Q: A histidine sits on a helix between acidic neighbours, near a partly hydrophobic sheet. Whose surface is this?

A: It belongs to YoeB, a putative mRNA interferase from Burkholderiales. The structures discussed here are models, and every binding outcome is computed from them rather than measured.

Q: The target sequence is: MTQKKKAKNKAAVASNCKVAWSDHAWDDYLYWQKHNLAIVGEINGLIEEISRDPFRGTGKPEALRGDLTGFWSRRITKEDRLVYIVMEGVIHVMACRFHYE

The starting antibody Fv is: VH: EVQLVESGGGLVQPGGSLRLSCVASGLKVSKHYMSWVRQAPGKGLEWVSAIRRSSDFTYYSDSVKGRFTISRDSSMNTLYLQMDSLRVEDTAVYFCAREYNALLNMGRPGYEKNQYWGQGTLVTVSS VL: QSVVTQPPSVSAAPGQKVTISCSGGSFVGGFVRRSWYQQLPGTAPKLLIYDGSKRPSGIPDRFSGSKSGTSATLDITGLQTGDEADYYCGTYDYFLSRDVFGGGTKLTVL

Here is the predicted structure of the unmutated complex.
Amino acid sequence: MTQKKKAKNKAAVASNCKVAWSDHAWDDYLYWQKHNLAIVGEINGLIEEISRDPFRGTGKPEALRGDLTGFWSRRITKEDRLVYIVMEGVIHVMACRFHYE
Amino acid sequence: EVQLVESGGGLVQPGGSLRLSCVASGLKVSKHYMSWVRQAPGKGLEWVSAIRRSSDFTYYSDSVKGRFTISRDSSMNTLYLQMDSLRVEDTAVYFCAREYNALLNMGRPGYEKNQYWGQGTLVTVSS
Amino acid sequence: QSVVTQPPSVSAAPGQKVTISCSGGSFVGGFVRRSWYQQLPGTAPKLLIYDGSKRPSGIPDRFSGSKSGTSATLDITGLQTGDEADYYCGTYDYFLSRDVFGGGTKLTVL
Repeated sequence: MTQKKKAKNKAAVASNCKVAWSDHAWDDYLYWQKHNLAIVGEINGLIEEISRDPFRGTGKPEALRGDLTGFWSRRITKEDRLVYIVMEGVIHVMACRFHYE
Repeated sequence: EVQLVESGGGLVQPGGSLRLSCVASGLKVSKHYMSWVRQAPGKGLEWVSAIRRSSDFTYYSDSVKGRFTISRDSSMNTLYLQMDSLRVEDTAVYFCAREYNALLNMGRPGYEKNQYWGQGTLVTVSS
Repeated sequence: QSVVTQPPSVSAAPGQKVTISCSGGSFVGGFVRRSWYQQLPGTAPKLLIYDGSKRPSGIPDRFSGSKSGTSATLDITGLQTGDEADYYCGTYDYFLSRDVFGGGTKLTVL
């Protein structure tokens, strides 16, 4: 992703501030609500940071490669990642449990 | 070797019910994203329903939601599709499948990246 | 809704090459991931290509897949009469969280 495209995506999120969940990600989020509310708090904090800057912040933001090219990740725990993409000013959360291969 | 074997198809009248079974070997249905896909005579493939690994979350196409129920029995290593309120347009061969997608199988180290399909079972809904 | 488009038919002589295209459907960040299936007459679909370009064990390398943006192709070289079948592309739609299939392509070997 180019620096120009990153700047465009950052500005769009700042003006829109919407979050969307895939069914996969929503199921992961519900899992955490039942099993570990502290992890829910970590996920919420990461999403808030992404809304301010999708490409910088805590959790070691990383552009994914291979089968997951186009997505970004942030670390939730040693074992778990928040996987997301910013499109048209919307933060799309695609997963928030386990990590990619 | 992975095998998926469907059964339970047959002839039924509109409004009737059928339960399809898919017995698996070489994989555990409880540990995979499992799906049902159907093919009407002379038509293409249409996704019907899926169930997530290690959870009770289930998904349905709009055409079957509210009428079909996917489930599994881990002790029998069997995936089920309960089909109620059947319509003529539900006439198809129904396939059981284990699908791979990086997000859907995230957290499964060393797992094979193949997809597997059964041979199908015919459901005919006719007066 | 998401529509994945394939040509309805293709044909070529034994020994030749065909290319089957697959386009459309939802994508995320320019990411496109396709599977390809062969369905011989009267049989269940068989996986030929997964993850865009990878072949399961037992699939000869004359079947190859590639991807670009929202498009993917299946190439079949050295056509044999036994390749006459319907070919489907499939993908996972990340927005709808469901699988989507193309309408299928009938290959005729003349």

How are residues labelled?

A: H: and L: mark the antibody's heavy and light chains, each numbered sequentially. Target residues have no prefix.

Q: The first trial is H:P109R/L:F31R, in CDR-H3 and CDR-L1. The starting design has no reliable placement, so the old contacts are unknown. Is predicted binding enhanced?

A: Yes, enhanced, and this becomes the baseline. H:Arg109 grazes Glu101, and L:Arg31 rests against Thr69. Positive charge may suit the acidic surroundings, but neither replacement can be credited separately.

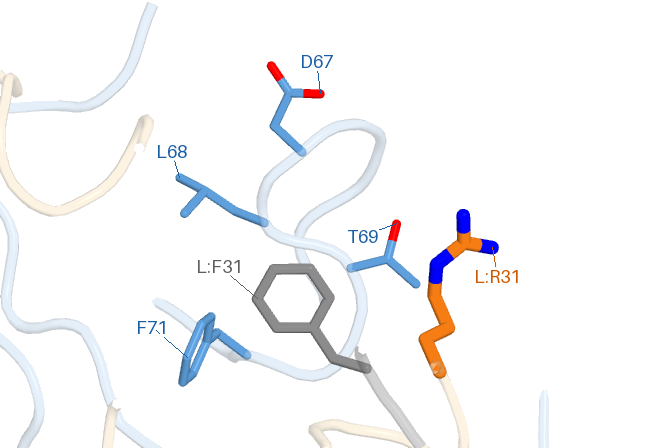
L:F31R near Asp67, Leu68, Thr69 and Phe71, with the old side chain gray, the new one orange and target residues blue, as in all close-ups. The close-ups each come from a single predicted structure, whose polar contacts are dashed; a bond that most other predictions lack is treated as absent in the text.

Q: In CDR-L3, L:Ser97 lies against Asp23 and hydrogen-bonds to the backbone of Asp23 and His24. Does L:S97P make a weaker predicted binder?

A: Yes, a weaker one, and the model no longer places it reliably. Proline lacks the hydroxyl and constrains the loop, either of which could matter.

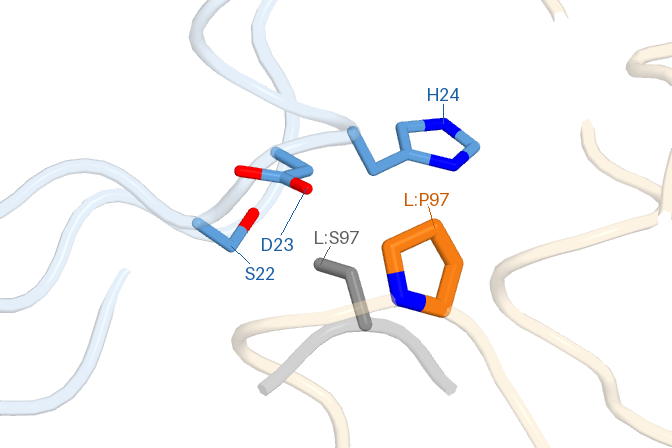
L:S97P near Ser22, Asp23 and His24.

Q: H:Arg108 in CDR-H3 only brushes Glu101. Should H:R108G be considered a predicted downgrade?

A: No, an upgrade, and it is kept. Glycine also brushes Glu101. H:Leu103 trades Val83 for His24 and H:Met106 reaches Ala95, although L:Arg33 loses a hydrogen bond to the Gly66 backbone. Added flexibility may let the loop settle differently.

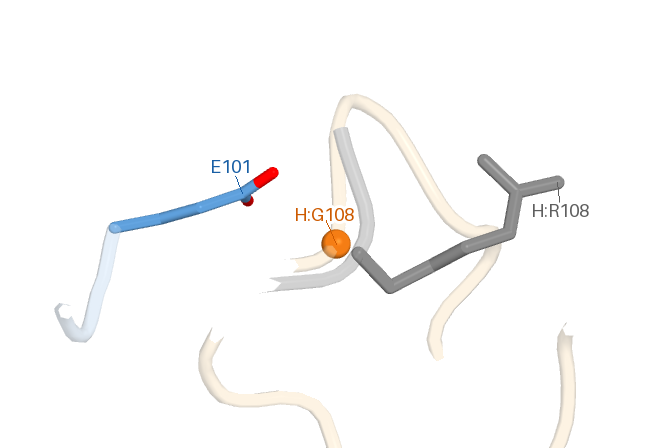
H:R108G near Glu101.

Q: Nearby H:Gly110 has no lasting target contact. Could H:G110I cost some predicted grip?

A: No, the modelled grip stays about as before, and the baseline stands. Isoleucine finds no steady partner either, so its bulk apparently adds nothing.

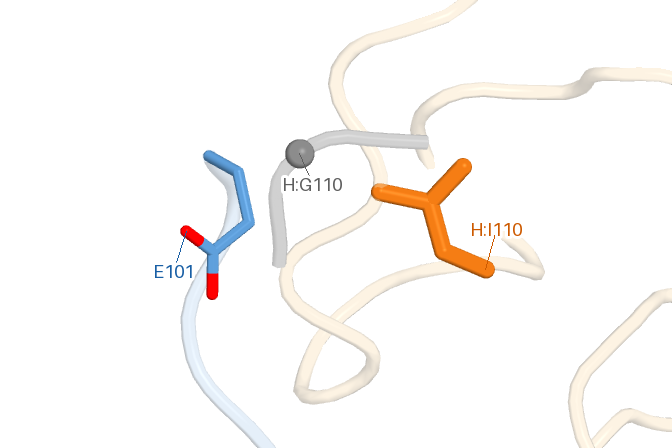
H:G110I, with Glu101 shown.

Q: L:Phe95 in CDR-L3 lies on Ile85, Met87, His92 and Met94. Does L:F95N enhance predicted binding?

A: No, it is greatly diminished, and the complex loses its defined arrangement. A small polar amide is probably a poor cover for these largely hydrophobic strand residues.

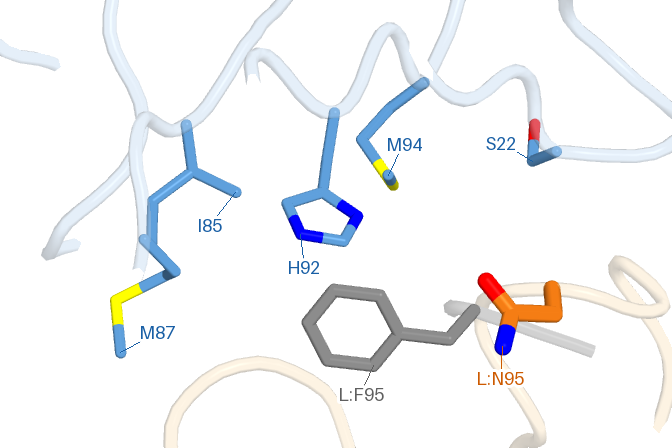
L:F95N near Ile85, Met87, His92 and Met94.

Q: H:Leu104 in CDR-H3 makes glancing contact with His24. Does H:L104S weaken the binder in the model?

A: Not weaker; predicted stronger, in fact, so it joins the baseline. Serine still skims His24, while packing is lost between H:Ala102 and Asp67, H:Leu103 and His24, and H:Met106 and Val83. The contacts do not explain the gain.

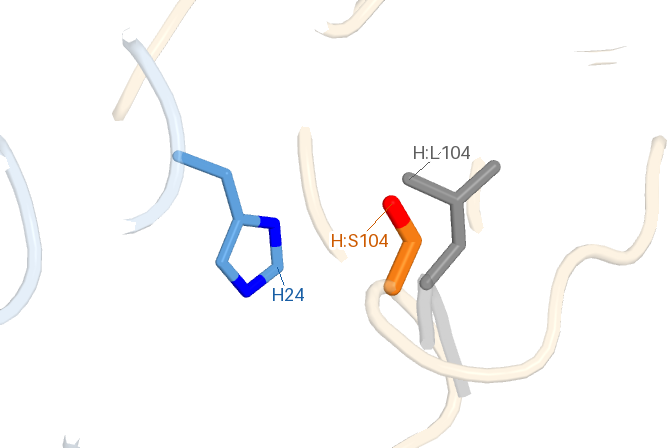
H:L104S near His24.

Q: Returning to L:Ser97, with its hydrogen bonds to the Asp23 and His24 backbone, is L:S97V a computed downgrade?

A: Yes, a large one. Valine touches both residues but forms neither bond. L:Phe95 leaves Ile85 and gains contacts with Trp21, Ser22 and the Asp23 backbone, while L:Tyr94 loses Leu68 and H:Leu103 loses Met94. Together with the proline result, this suggests that the hydroxyl helps position the loop.

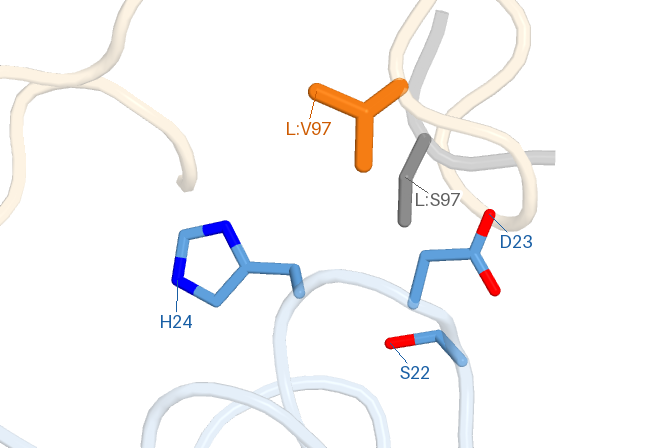
L:S97V near Ser22, Asp23 and His24.

Q: L:Val32 in CDR-L1 makes no consistent contact. Could L:V32A loosen the modelled grip?

A: No, the predicted grip tightens, and alanine is carried forward. It lightly touches Asp67, and the L:Arg33 backbone gains a hydrogen bond to that aspartate, although H:Gly107 loses its backbone bond with His99. The smaller side chain may let CDR-L1 approach more closely.

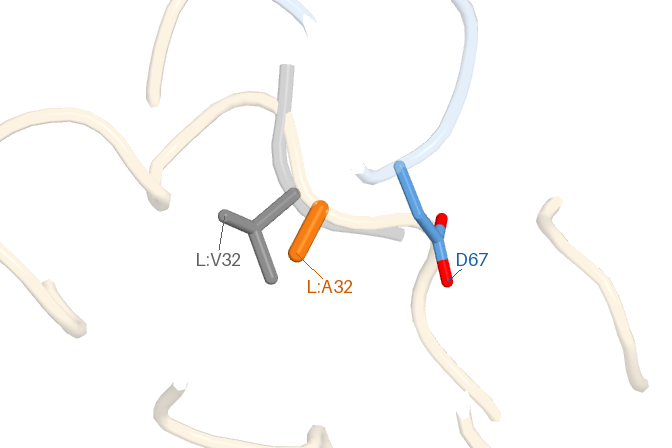
L:V32A near Asp67.

Q: H:Ala102 in CDR-H3 sits against Leu68. Is predicted binding enhanced by H:A102I?

A: No, diminished. Isoleucine keeps Leu68 and also meets Asp67. A branched hydrophobic group may crowd that carboxylate, which needs polar partners.

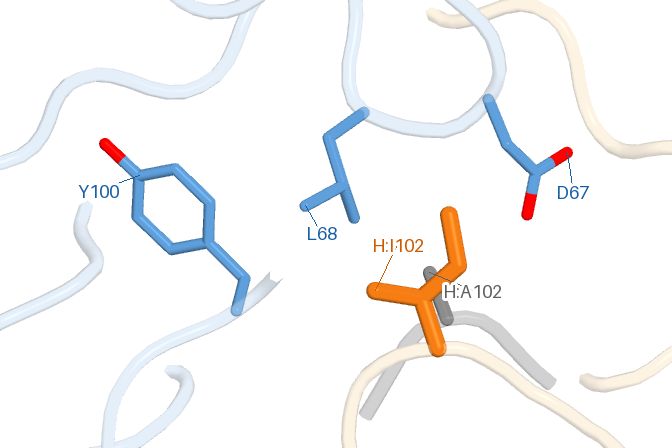
H:A102I near Asp67, Leu68 and Tyr100.

Q: L:Phe95 now covers Phe71 as well as Ile85, Met87, His92 and Met94. Does L:F95L give a weaker predicted binder?

A: Yes, much weaker. Leucine gives up that packing and makes a backbone hydrogen bond with Asp23. L:Arg33 loses its bond to Asp67, L:Tyr94 its packing there, and H:Leu103 its contact with Ala95. L:Val28 reaches Phe71 and H:Gly107 bonds to His99 again, without compensating. Since asparagine also fares badly, the broad aromatic ring seems to matter beyond hydrophobicity alone.

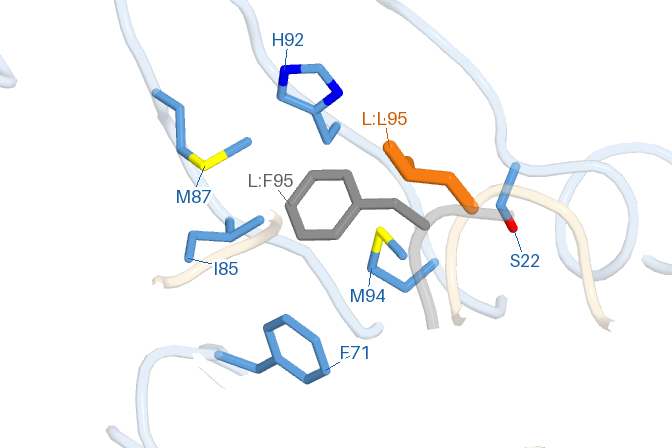
L:F95L near Phe71, Ile85, Met87, His92 and Met94.

Q: Neither H:Asn101 in CDR-H3 nor L:Gly29 in CDR-L1 steadily touches the target. Should H:N101Y/L:G29I count as a predicted downgrade?

A: Yes, a severe one, with no dependable placement. Both add bulk that might distort their loops, but this trial cannot divide the blame.

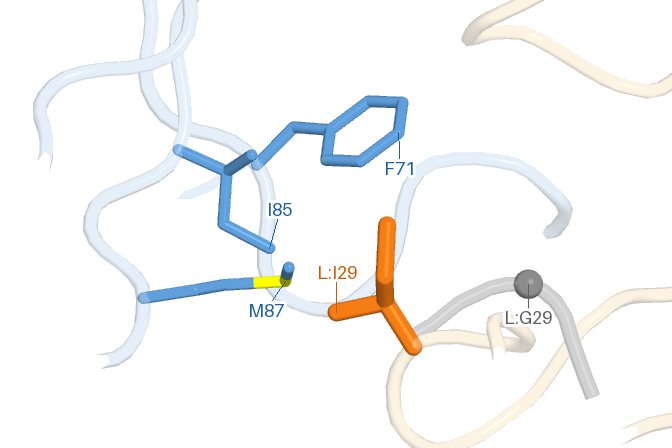
L:G29I near Phe71, Ile85 and Met87.

Q: H:Asn105 in CDR-H3 touches and hydrogen-bonds to Glu101. Could H:N105S cost grip in the model?

A: No, the predicted grip is essentially unchanged, and asparagine stays. Serine has no lasting contact, so the bond to this terminal, probably mobile glutamate seems to be worth little.

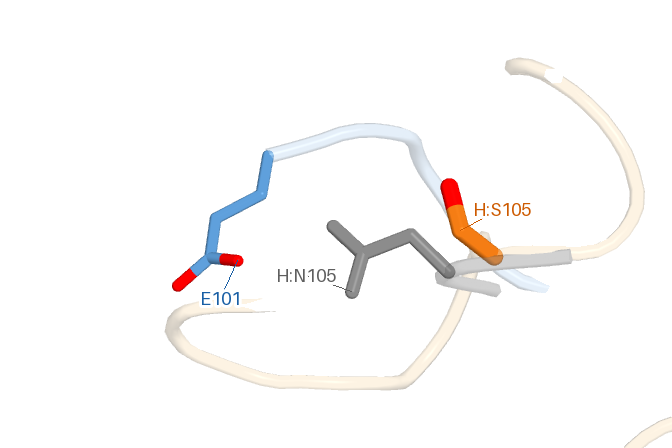
H:N105S near Glu101.

Q: What about H:N101Y alone, where asparagine has no steady partner on the target? Is predicted binding enhanced?

A: No, sharply diminished. Tyrosine reaches His24, but hydrogen bonds from L:Arg33 to Asp67 and from L:Ser97 to Asp23 disappear, as does the contact of L:Phe95 with Phe71. The ring may act as a wedge that unseats the light chain.

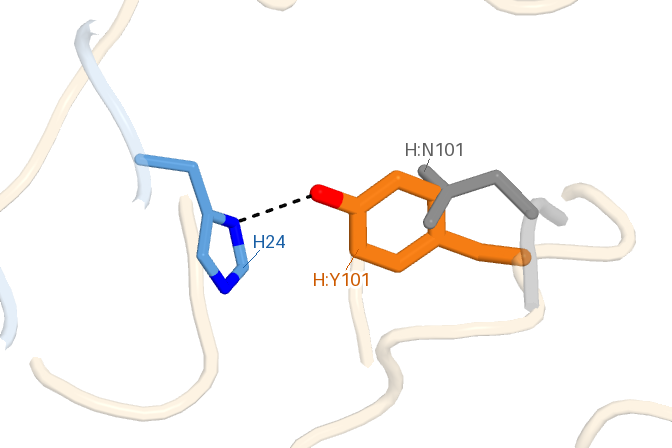
H:N101Y near His24.

Q: L:Leu96 in CDR-L3 just skims Asp23. Does L:L96K make a weaker binder in the model?

A: Yes, predicted far weaker. Lysine also only skims Asp23, forming no salt bridge. L:Arg33 and L:Tyr94 lose their hydrogen bonds to Asp67. H:Leu103 trades Ala95 for Phe71, H:Met106 reaches Val83 and H:Gly107 bonds to His99. Leucine may therefore support the arrangement of the loops.

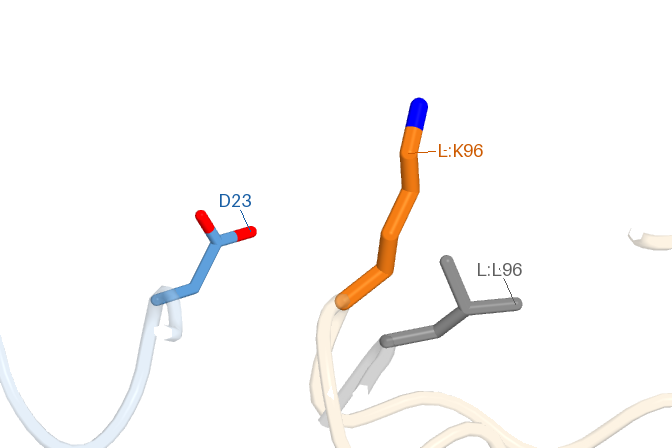
L:L96K near Asp23.

Q: L:Arg33 in CDR-L1 lies against Asp67 and hydrogen-bonds to it through its own backbone. Is L:R33S a predicted downgrade?

A: Yes, a downgrade. Serine keeps the backbone bond and adds one from its side chain, but loses the packing. Arginine's length and positive charge probably serve better beside this aspartate.

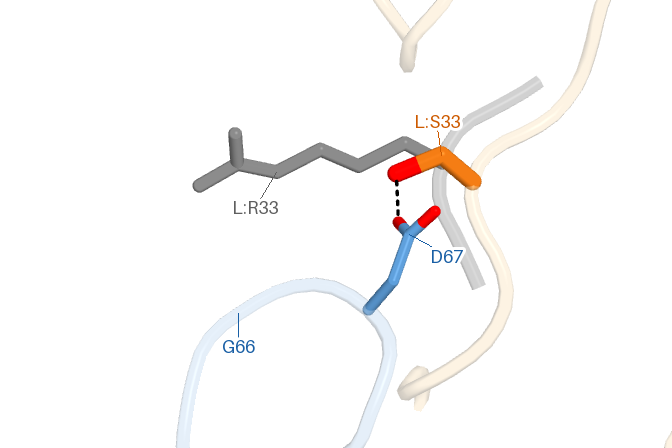
L:R33S near Gly66 and Asp67.

Q: H:Leu103 rests on His24 and Ala95, while H:Asn101 has no regular contact. Could H:N101Y/H:L103I cost predicted grip?

A: Yes, the modelled grip loosens greatly, and the binder's position becomes uncertain. Tyrosine alone already brings a large predicted loss, so isoleucine's own effect is unknown.

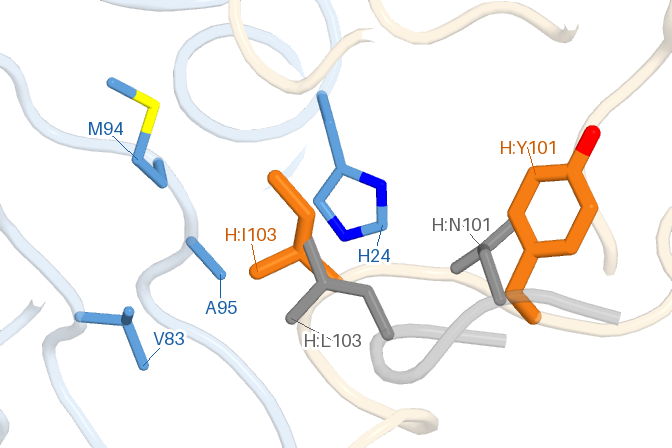
H:N101Y/H:L103I near His24, Val83, Met94 and Ala95.

Q: H:N101Y/L:R33S replaces that same asparagine along with the arginine lying against Asp67. Is predicted binding enhanced?

A: No, greatly diminished, and the binder shifts on the target. Tyrosine has no steady contact, and serine only grazes Asp67. L:Arg31 reaches Ile85 and L:Asp51 meets Asp67, but H:Tyr59 leaves Asp23, H:Leu103 leaves Ala95 and L:Tyr94 loses its bond to Asp67. Each replacement is unfavorable alone, and pairing them brings no rescue.

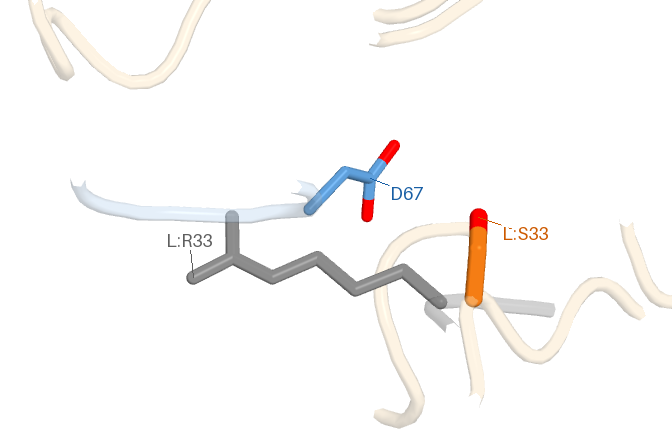
L:R33S near Asp67, with the old binder laid onto the new pose.

Q: Which design comes out best overall?

A: The one carrying H:L104S/H:R108G/H:P109R/L:F31R/L:V32A. It is predicted to bind far better than the start, with a confidently modelled interface.

Its sequence is: VH: EVQLVESGGGLVQPGGSLRLSCVASGLKVSKHYMSWVRQAPGKGLEWVSAIRRSSDFTYYSDSVKGRFTISRDSSMNTLYLQMDSLRVEDTAVYFCAREYNALSNMGGRGYEKNQYWGQGTLVTVSS VL: QSVVTQPPSVSAAPGQKVTISCSGGSFVGGRARRSWYQQLPGTAPKLLIYDGSKRPSGIPDRFSGSKSGTSATLDITGLQTGDEADYYCGTYDYFLSRDVFGGGTKLTVL

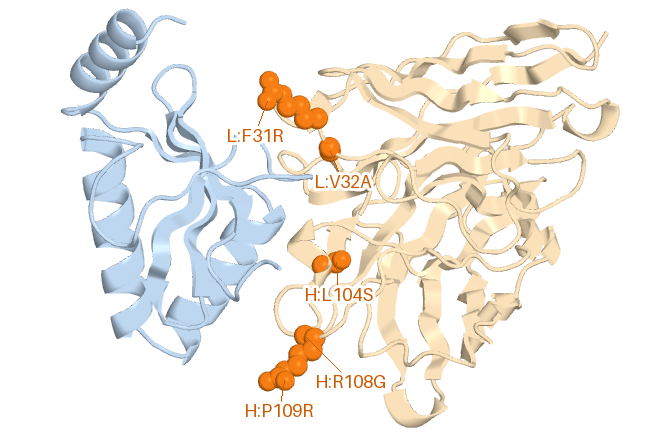
The whole final complex, with the target pale blue, the binder pale orange and side chains that differ from the start as orange spheres.

Q: What does this target want from a binder?

A: The predictions favor an aromatic ring at L:95 over Phe71, Ile85, Met87, His92 and Met94, and a small hydroxyl at L:97 for the backbone of Asp23 and His24. At Asp67 they favor arginine at L:33, with L:Tyr94 supplying another hydrogen bond and leucine retained at L:96.

Other modelled contacts are not tested individually. In CDR-H2, H:Arg52 hydrogen-bonds to His24 and forms a salt bridge with Asp28, while H:Tyr59 and H:Phe57 engage Asp27. H:Leu103 covers His24 and Ala95, H:Met106 lies along Ala95 and Phe98 to Tyr100, and L:Arg31 meets Thr69.

The predictions also favor small residues at H:102, H:104, H:108 and L:32. They argue against tyrosine at H:101, lysine at L:96, and giving up the ring at L:95 or the hydroxyl at L:97. An added contact is of little use here when it unsettles the light chain's hold.